Researcher: The target is a DUF6455 domain-containing protein from Rhodobacterales, possibly just one domain of it, and the design is an 82-residue minibinder.

Target sequence: MQDPEKLRKHAVLLDRMAEAVGVDMQQEILNGGRLTVGELGDAVLRCCECSDPGFCGSWLDAQKTGAMQTPSFCRNSEMMARLRVE

Starting design: NRYRRRAALAEELGEAAGSSGSEFVAILLILAEILLKKIDRVEERIEEKKKDEPPKKDEKKLEQLEKLFDKLEQIVIQILNN

The predicted pose of the binder on its target:
């Protein structure tokens, strides 16, 4: 089982990443049908596999306006790209 | 009080999930904590803006966050009852 503090850190990073790229994960789960709660949990676990969470945080701190895509190292880049379409 | 009730319930479910050891339930409870913080920030914006006619966008966002919190709560309850 992953460390709860690591899980929390990466859940926050995932939430920030979605906001940075203009993905409203809450809307997608509730009304869009393109994201399930199970998939969100899996995304947190994928984020925990990230090799450079410190750089992720710095990248997110630099984002003042909506980004067009996640950085290349993001383990959730495919998910975010899918949810940004439309 | 609604916020306090939801925080108390999330804390109770966290204690039950910790005893079960389920990683997925731990993730759901962490996501619920994040939602509670988002709800608190939106409520603060709404309170600040009541004197200046707050935008409907904040009220709609609050409804979304509360609905998702309720959905996560129901999923955790279903897991713990099985």

How does the binder sit?

Modeller: All structures here are computed, and every effect on binding is a judgement from how a prediction model rates the interface, never a measurement. Binder helix 2 lays Ile27, Ile30, Leu31 and Ile34 against a largely hydrophobic target surface that includes Leu7, Ala11, Val12, Leu40, Val44 and Leu45. The binder's Glu23 meets the target's N-terminus, while its Glu33 and Lys38 form salt bridges. Binder helix 3 covers the target's Gln26, Ile29, Leu30 and Val37. This design is our initial reference, and any variant that scores above the reference replaces it.

Researcher: What does I30S/I34H do, in helix 2?

Modeller: It is a large predicted loss, and the model cannot place the binder reliably. In the reference, Ile30 rests against the target's Leu7 and Arg8, and Ile34 against its Ala11 and Val12. A small hydroxyl and a polar ring probably make poor substitutes for this hydrophobic cover.

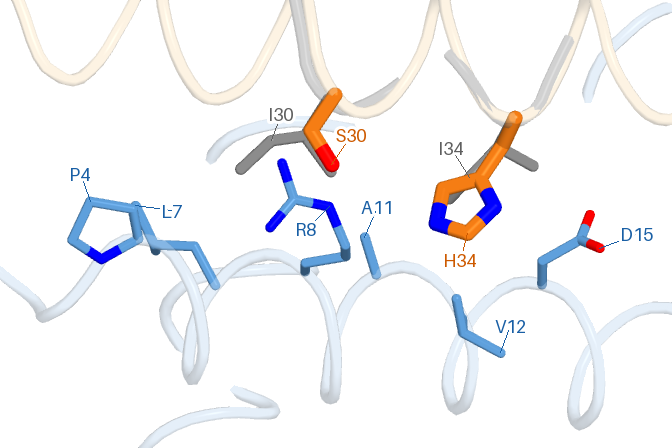
I30S/I34H laid onto the reference pose near target Leu7, Arg8, Ala11 and Val12, with old side chains gray, new ones orange and target residues blue. The close-ups each come from a single predicted structure, whose polar contacts are dashed; some don't hold up in repeat predictions, and the text doesn't count them.

Researcher: And A32M/E59L?

Modeller: That variant scores above the reference and replaces it. Neither position, in helices 2 and 3 respectively, keeps contact with the target before or after. The binder's Gln64 newly touches the target's Leu30, but the contacts do not really explain the gain.

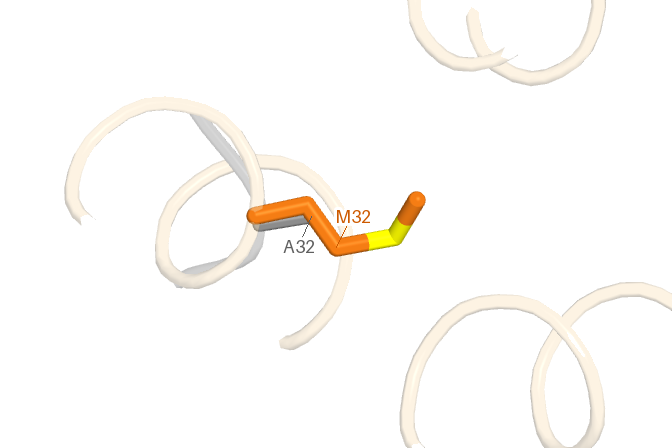
A32M, with no target residue close enough to be drawn.

Researcher: How does F24N/Q64R fare?

Modeller: It is strongly disfavored by the calculation. Phe24 lay against the target's Gly38, which Asn24 does not. Arg64 keeps the contacts with target Gln27 and Leu30 and adds a salt bridge to target Asp24, but the binder's Lys61 loses its own bridge to that aspartate. The new pair may merely displace an old one while helix 2 gives up packing.

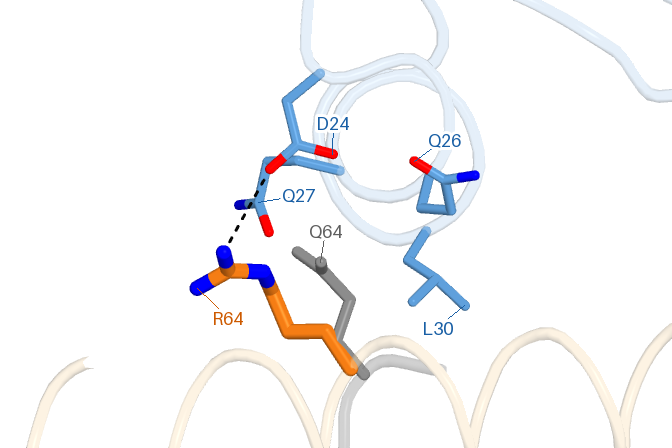
Q64R beside target Asp24, Gln26, Gln27 and Leu30.

Researcher: What about E23R/L31A/I34Q?

Modeller: By the model it is far less likely to bind, and no dependable pose emerges. Glu23 touched the target's Met1, Gln2 and Leu45 and hydrogen-bonded to the Gln2 backbone. Its charge is reversed just as Leu31, over target Leu40, is shortened and Ile34 turns polar. Any of these could be responsible.

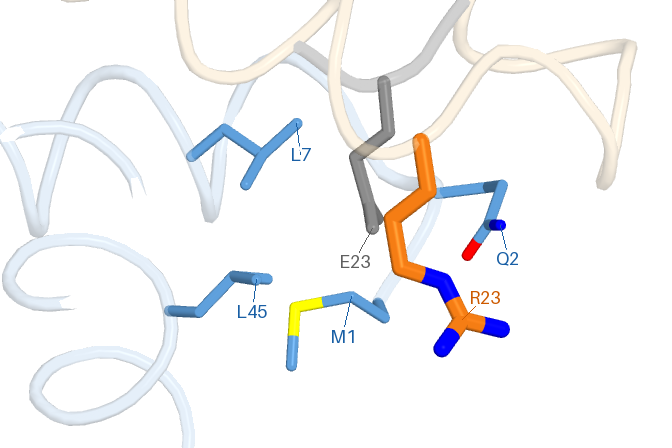
E23R near target Met1, Gln2, Leu7 and Leu45.

Researcher: Take S22A/E23I/K38E.

Modeller: This scores far below the reference, with the binder's placement uncertain. Ser22 only grazed the target's Met1. Isoleucine cannot make the side-chain hydrogen bond of Glu23, and Lys38 paired with the target's Asp15 and Glu19, which would be expected to repel a glutamate.

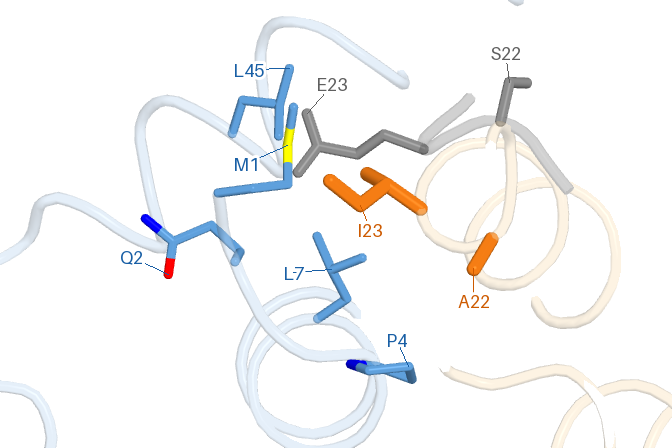
S22A/E23I near target Met1, Gln2, Pro4, Leu7 and Leu45.

Researcher: What happens with F24R/K61R?

Modeller: The score is about level, so the reference stays. Arg24 trades the phenyl ring's packing for a hydrogen bond to the target's Gly38 backbone and a salt bridge to its Asp42. Arg61 keeps the bridge to target Asp24 and hydrogen-bonds to target Gln26, which the binder's Leu65 stops touching. The new polar contacts may roughly offset the lost packing.

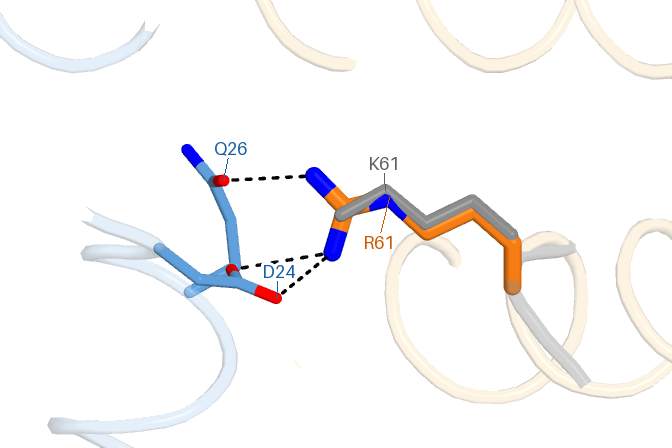
K61R with target Asp24 and Gln26.

Researcher: And F24M/K67Y?

Modeller: It is inferior by the score. Met24 loses the contact with the target's Gly38, while Tyr67 touches target Leu30 as the lysine did. Helix 2 picks up contacts elsewhere, but the binder's Leu68 and Lys71 both leave target Ile29, and Lys71 also leaves Val37. That suggests helix 3 is less well seated.

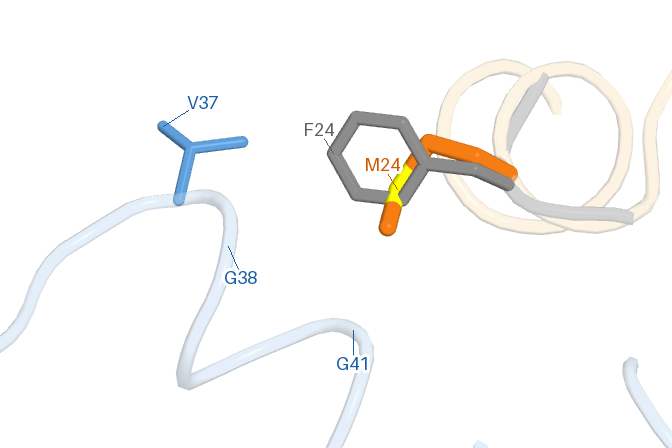
F24M near target Val37, Gly38 and Gly41.

Researcher: How about K61E/L68S, in helix 3?

Modeller: The calculation disfavors it. Glu61 forfeits the salt bridge to the target's Asp24, as expected for two acids. Leu68 spanned the target's Gln26, Ile29 and Leu30, whereas Ser68 reaches only Gln26. Its new hydrogen bond to that residue's backbone apparently cannot make up for both losses.

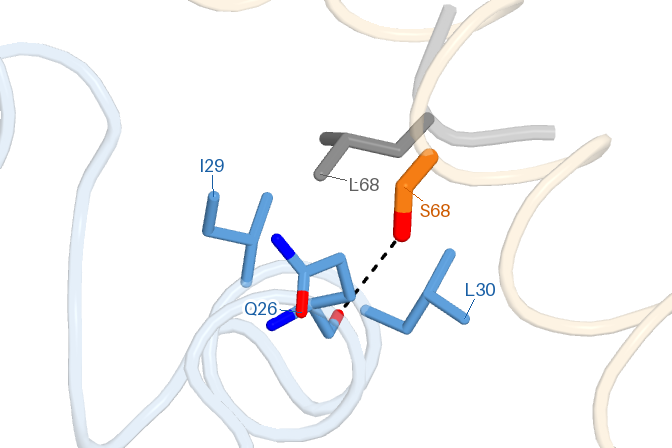
L68S beside target Gln26, Ile29 and Leu30.

Researcher: What does Q64I/K71L give?

Modeller: There is no appreciable predicted change, and neither mutation is kept. Ile64 gives up the hydrogen bond to the target's Gln27 and instead nestles against Gln26, Gln27 and Leu30. Lys71 lay along target Ile29 and Val37, but the shorter Leu71 only brushes Leu30 and Val37. A gain at one site could be cancelling a loss at the other.

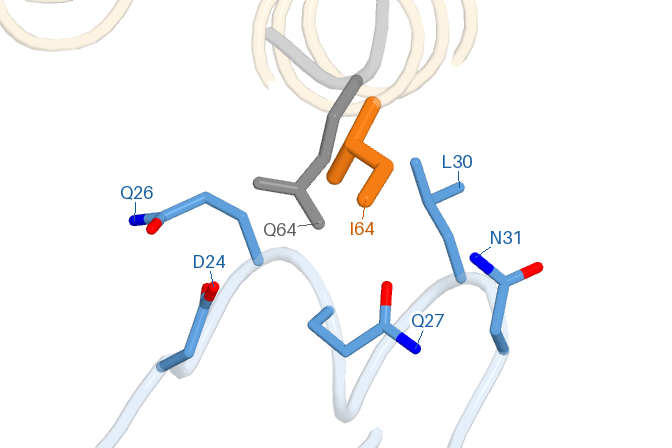
Q64I among target Asp24, Gln26, Gln27, Leu30 and Asn31.

Researcher: And E23Y/K38Y?

Modeller: That is a large predicted loss, leaving no trustworthy pose. Two charged residues on helix 2 become bulky, neutral aromatics. Tyrosine cannot form the salt bridges of Lys38 with the target's Asp15 and Glu19, and it may fit poorly where Glu23 met the target's Gln2 backbone.

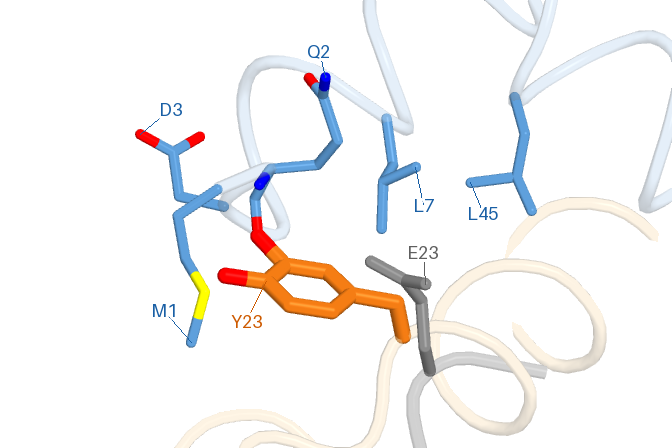
E23Y near target Met1, Gln2, Asp3, Leu7 and Leu45.

Researcher: Where does F24L/I27T/L65R land?

Modeller: Far below the reference. Ile27 reached the target's Leu7, Val44 and Leu45, while the smaller, more polar Thr27 touches only Gly41 and Val44. Leu24 contacts target Gly41 in place of Gly38, and Arg65 only skims target Gln26. The binder's Ile34 also leaves target Val12, and its Lys61 bridge goes, so the interface seems to shift as hydrophobic bulk is removed.

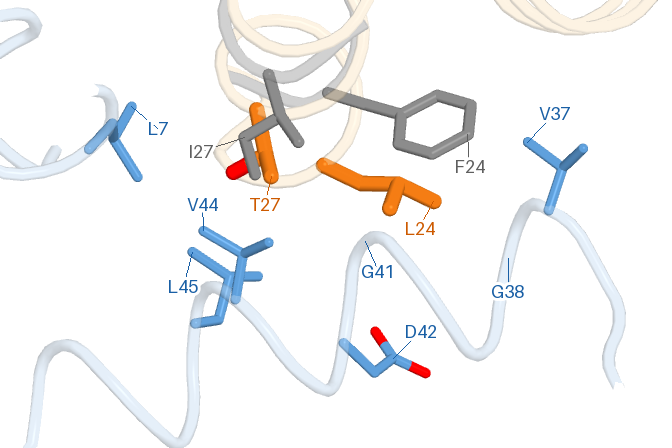
F24L/I27T near target Leu7, Gly38, Gly41, Val44 and Leu45.

Researcher: What about Q64I/E66M?

Modeller: The calculation favors it, and it becomes the reference. Ile64 again lies against the target's Gln26, Gln27 and Leu30, while position 66 stays off the target. The binder's Ile34 and Lys38 gain packing against target Asp15, and its Leu35 against Gln26. Isoleucine plausibly suits the hydrophobic Leu30 and the glutamines' carbon stems, but with a different partner mutation it scored level, so it cannot take sole credit.

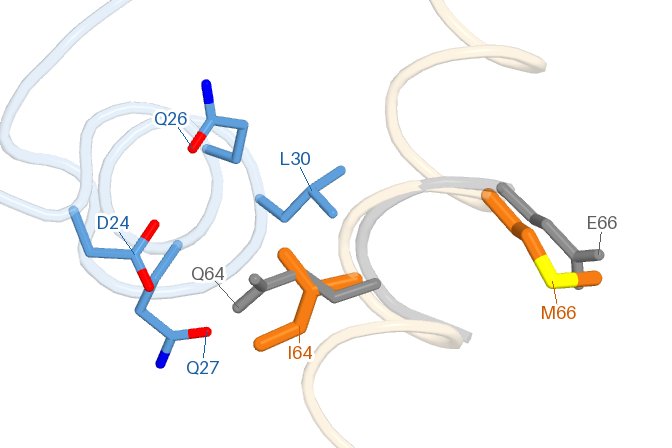
Q64I/E66M with target Asp24, Gln26, Gln27 and Leu30.

Researcher: How does I64V/L65Q compare?

Modeller: It is less likely to bind, by the model. Val64, one carbon smaller, keeps the target's Gln26 and Leu30 but misses Gln27. Gln65 loses the contact leucine made with target Gln26, and the bridge from binder Lys61 to target Asp24 disappears. Thinner packing here is a plausible cause.

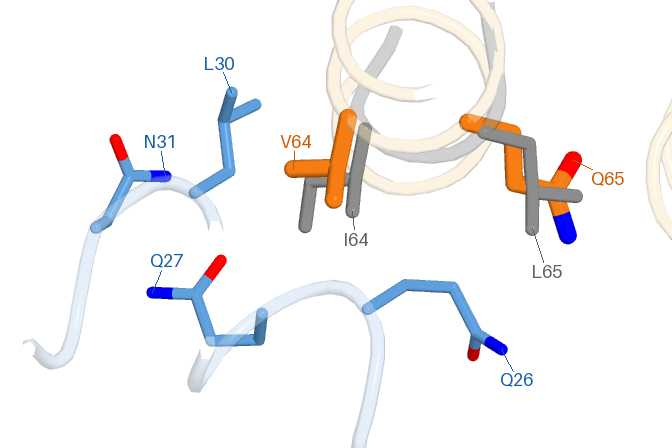
I64V/L65Q near target Gln26, Gln27, Leu30 and Asn31.

Researcher: And A26V/F69H/I75M?

Modeller: This one is superior by the score, so all three mutations carry forward. Val26 lightly touches the target's Pro4 as well as the Leu7 that alanine grazed. Position 69 remains off the target, and Met75 meets target Val37 as isoleucine did. The binder's Ile27 and Lys71 actually lose contacts, so the gain has no clear structural explanation.

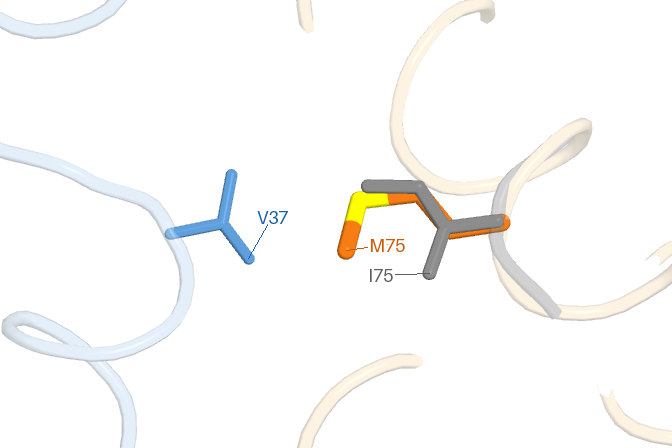
I75M beside target Val37.

Researcher: What comes of E23I/E33Y/L68Y?

Modeller: It is heavily disfavored by the calculation, which finds no convincing pose. The mutations remove the Glu23 hydrogen bond to the target's Gln2 and the Glu33 salt bridge to its Arg8. Tyrosine may also be too large for the space Leu68 fills among target Gln26, Ile29 and Leu30.

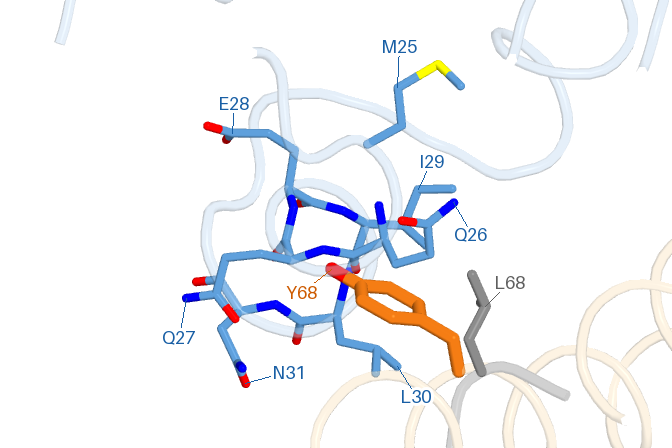
L68Y laid onto the reference pose, near target Gln26, Ile29 and Leu30.

Researcher: Consider E23L/L35E/K38N.

Modeller: The model finds it much less likely to bind and cannot settle its position. Leucine has no side-chain acceptor for the target's Gln2 backbone, and Glu35 puts a charge where leucine lay against target Gln26. Neutral Asn38 cannot form salt bridges with target Asp15 and Glu19. Their separate costs are unknown.

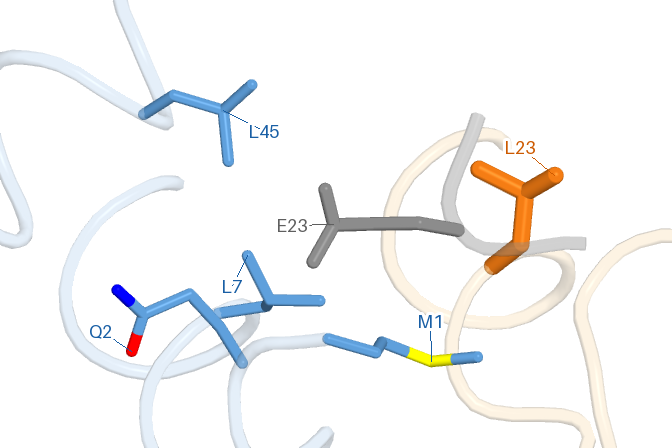
E23L laid onto the reference pose, near target Met1, Gln2, Leu7 and Leu45.

Researcher: And I30Q/L35F/L68Q?

Modeller: It is far inferior by the score, with no reliable placement. Glutamine replaces both Ile30, over the target's Leu7 and Arg8, and Leu68, over its Ile29 and Leu30. Burying amides against such surfaces is probably costly. Phe35 also adds bulk beside target Gln26.

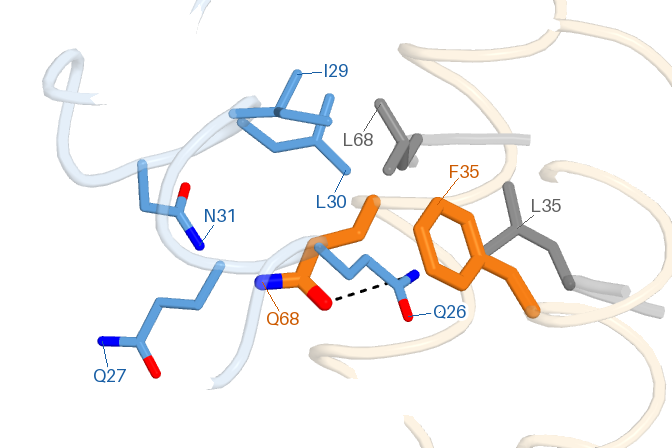
L35F/L68Q near target Gln26, Gln27, Ile29, Leu30 and Asn31.

Researcher: What does I30V/K67Y/L68A do?

Modeller: It brings a large predicted loss. Val30 keeps the target's Arg8 but no longer reaches Leu7, and Ala68 retains only target Gln26. Tyr67 covers target Ile29 and Leu30, yet the binder's Ile64 leaves Leu30 and its Lys38 loses the bridge to target Glu19. Positions 30 and 68 stay hydrophobic, which suggests that size matters too.

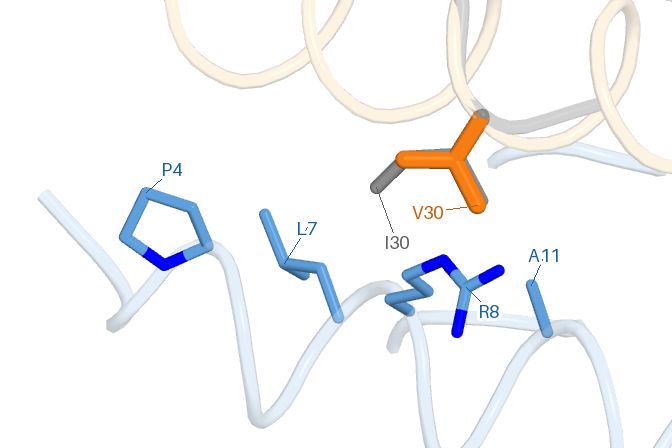
I30V near target Pro4, Leu7, Arg8 and Ala11.

Researcher: Which design is best overall?

Modeller: The one carrying A26V/A32M/E59L/Q64I/E66M/F69H/I75M. It scores far above the start, and its predicted interface is confident, though real binding is unknown.

Final design: NRYRRRAALAEELGEAAGSSGSEFVVILLILMEILLKKIDRVEERIEEKKKDEPPKKDLKKLEILMKLHDKLEQMVIQILNN

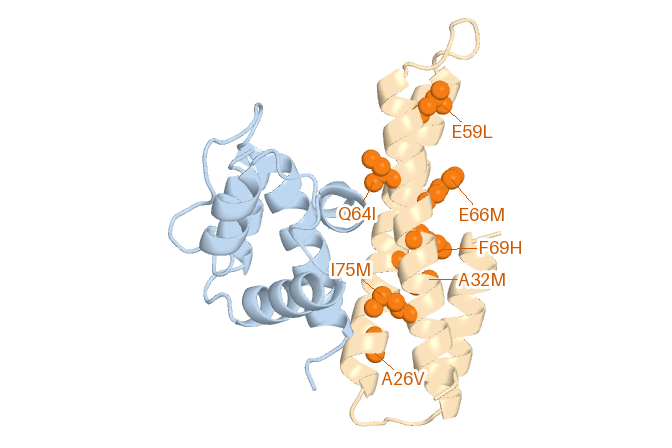
The final complex, with the target pale blue, the binder pale orange and side chains that differ from the start as orange spheres.

Researcher: So what does this target want from a binder?

Modeller: Mutations always came in groups, so each preference is an inference. The predictions favor full-sized aliphatic side chains along helix 2: Ile27 and Ile30 over the target's Leu7, Leu31 over its Leu40, and Ile34 over its Ala11 and Val12. On helix 3 they favor Ile64, Leu65 and Leu68 around the target's Gln26 to Leu30 stretch, with methionine or isoleucine at 75 against target Val37.

Around that core, they favor keeping Glu23 at the target's Gln2 backbone, Glu33 opposite its Arg8, Lys38 opposite its Asp15 and Glu19, and lysine or arginine at 61 opposite its Asp24. Every variant that changed Glu23 lost a dependable pose. Binder position 24 appears to accept phenylalanine, or an arginine reaching target Asp42.

By these predictions, avoid shrinking the core residues or making them polar, placing acids opposite the target's acids, and trading established packing for an extra polar contact.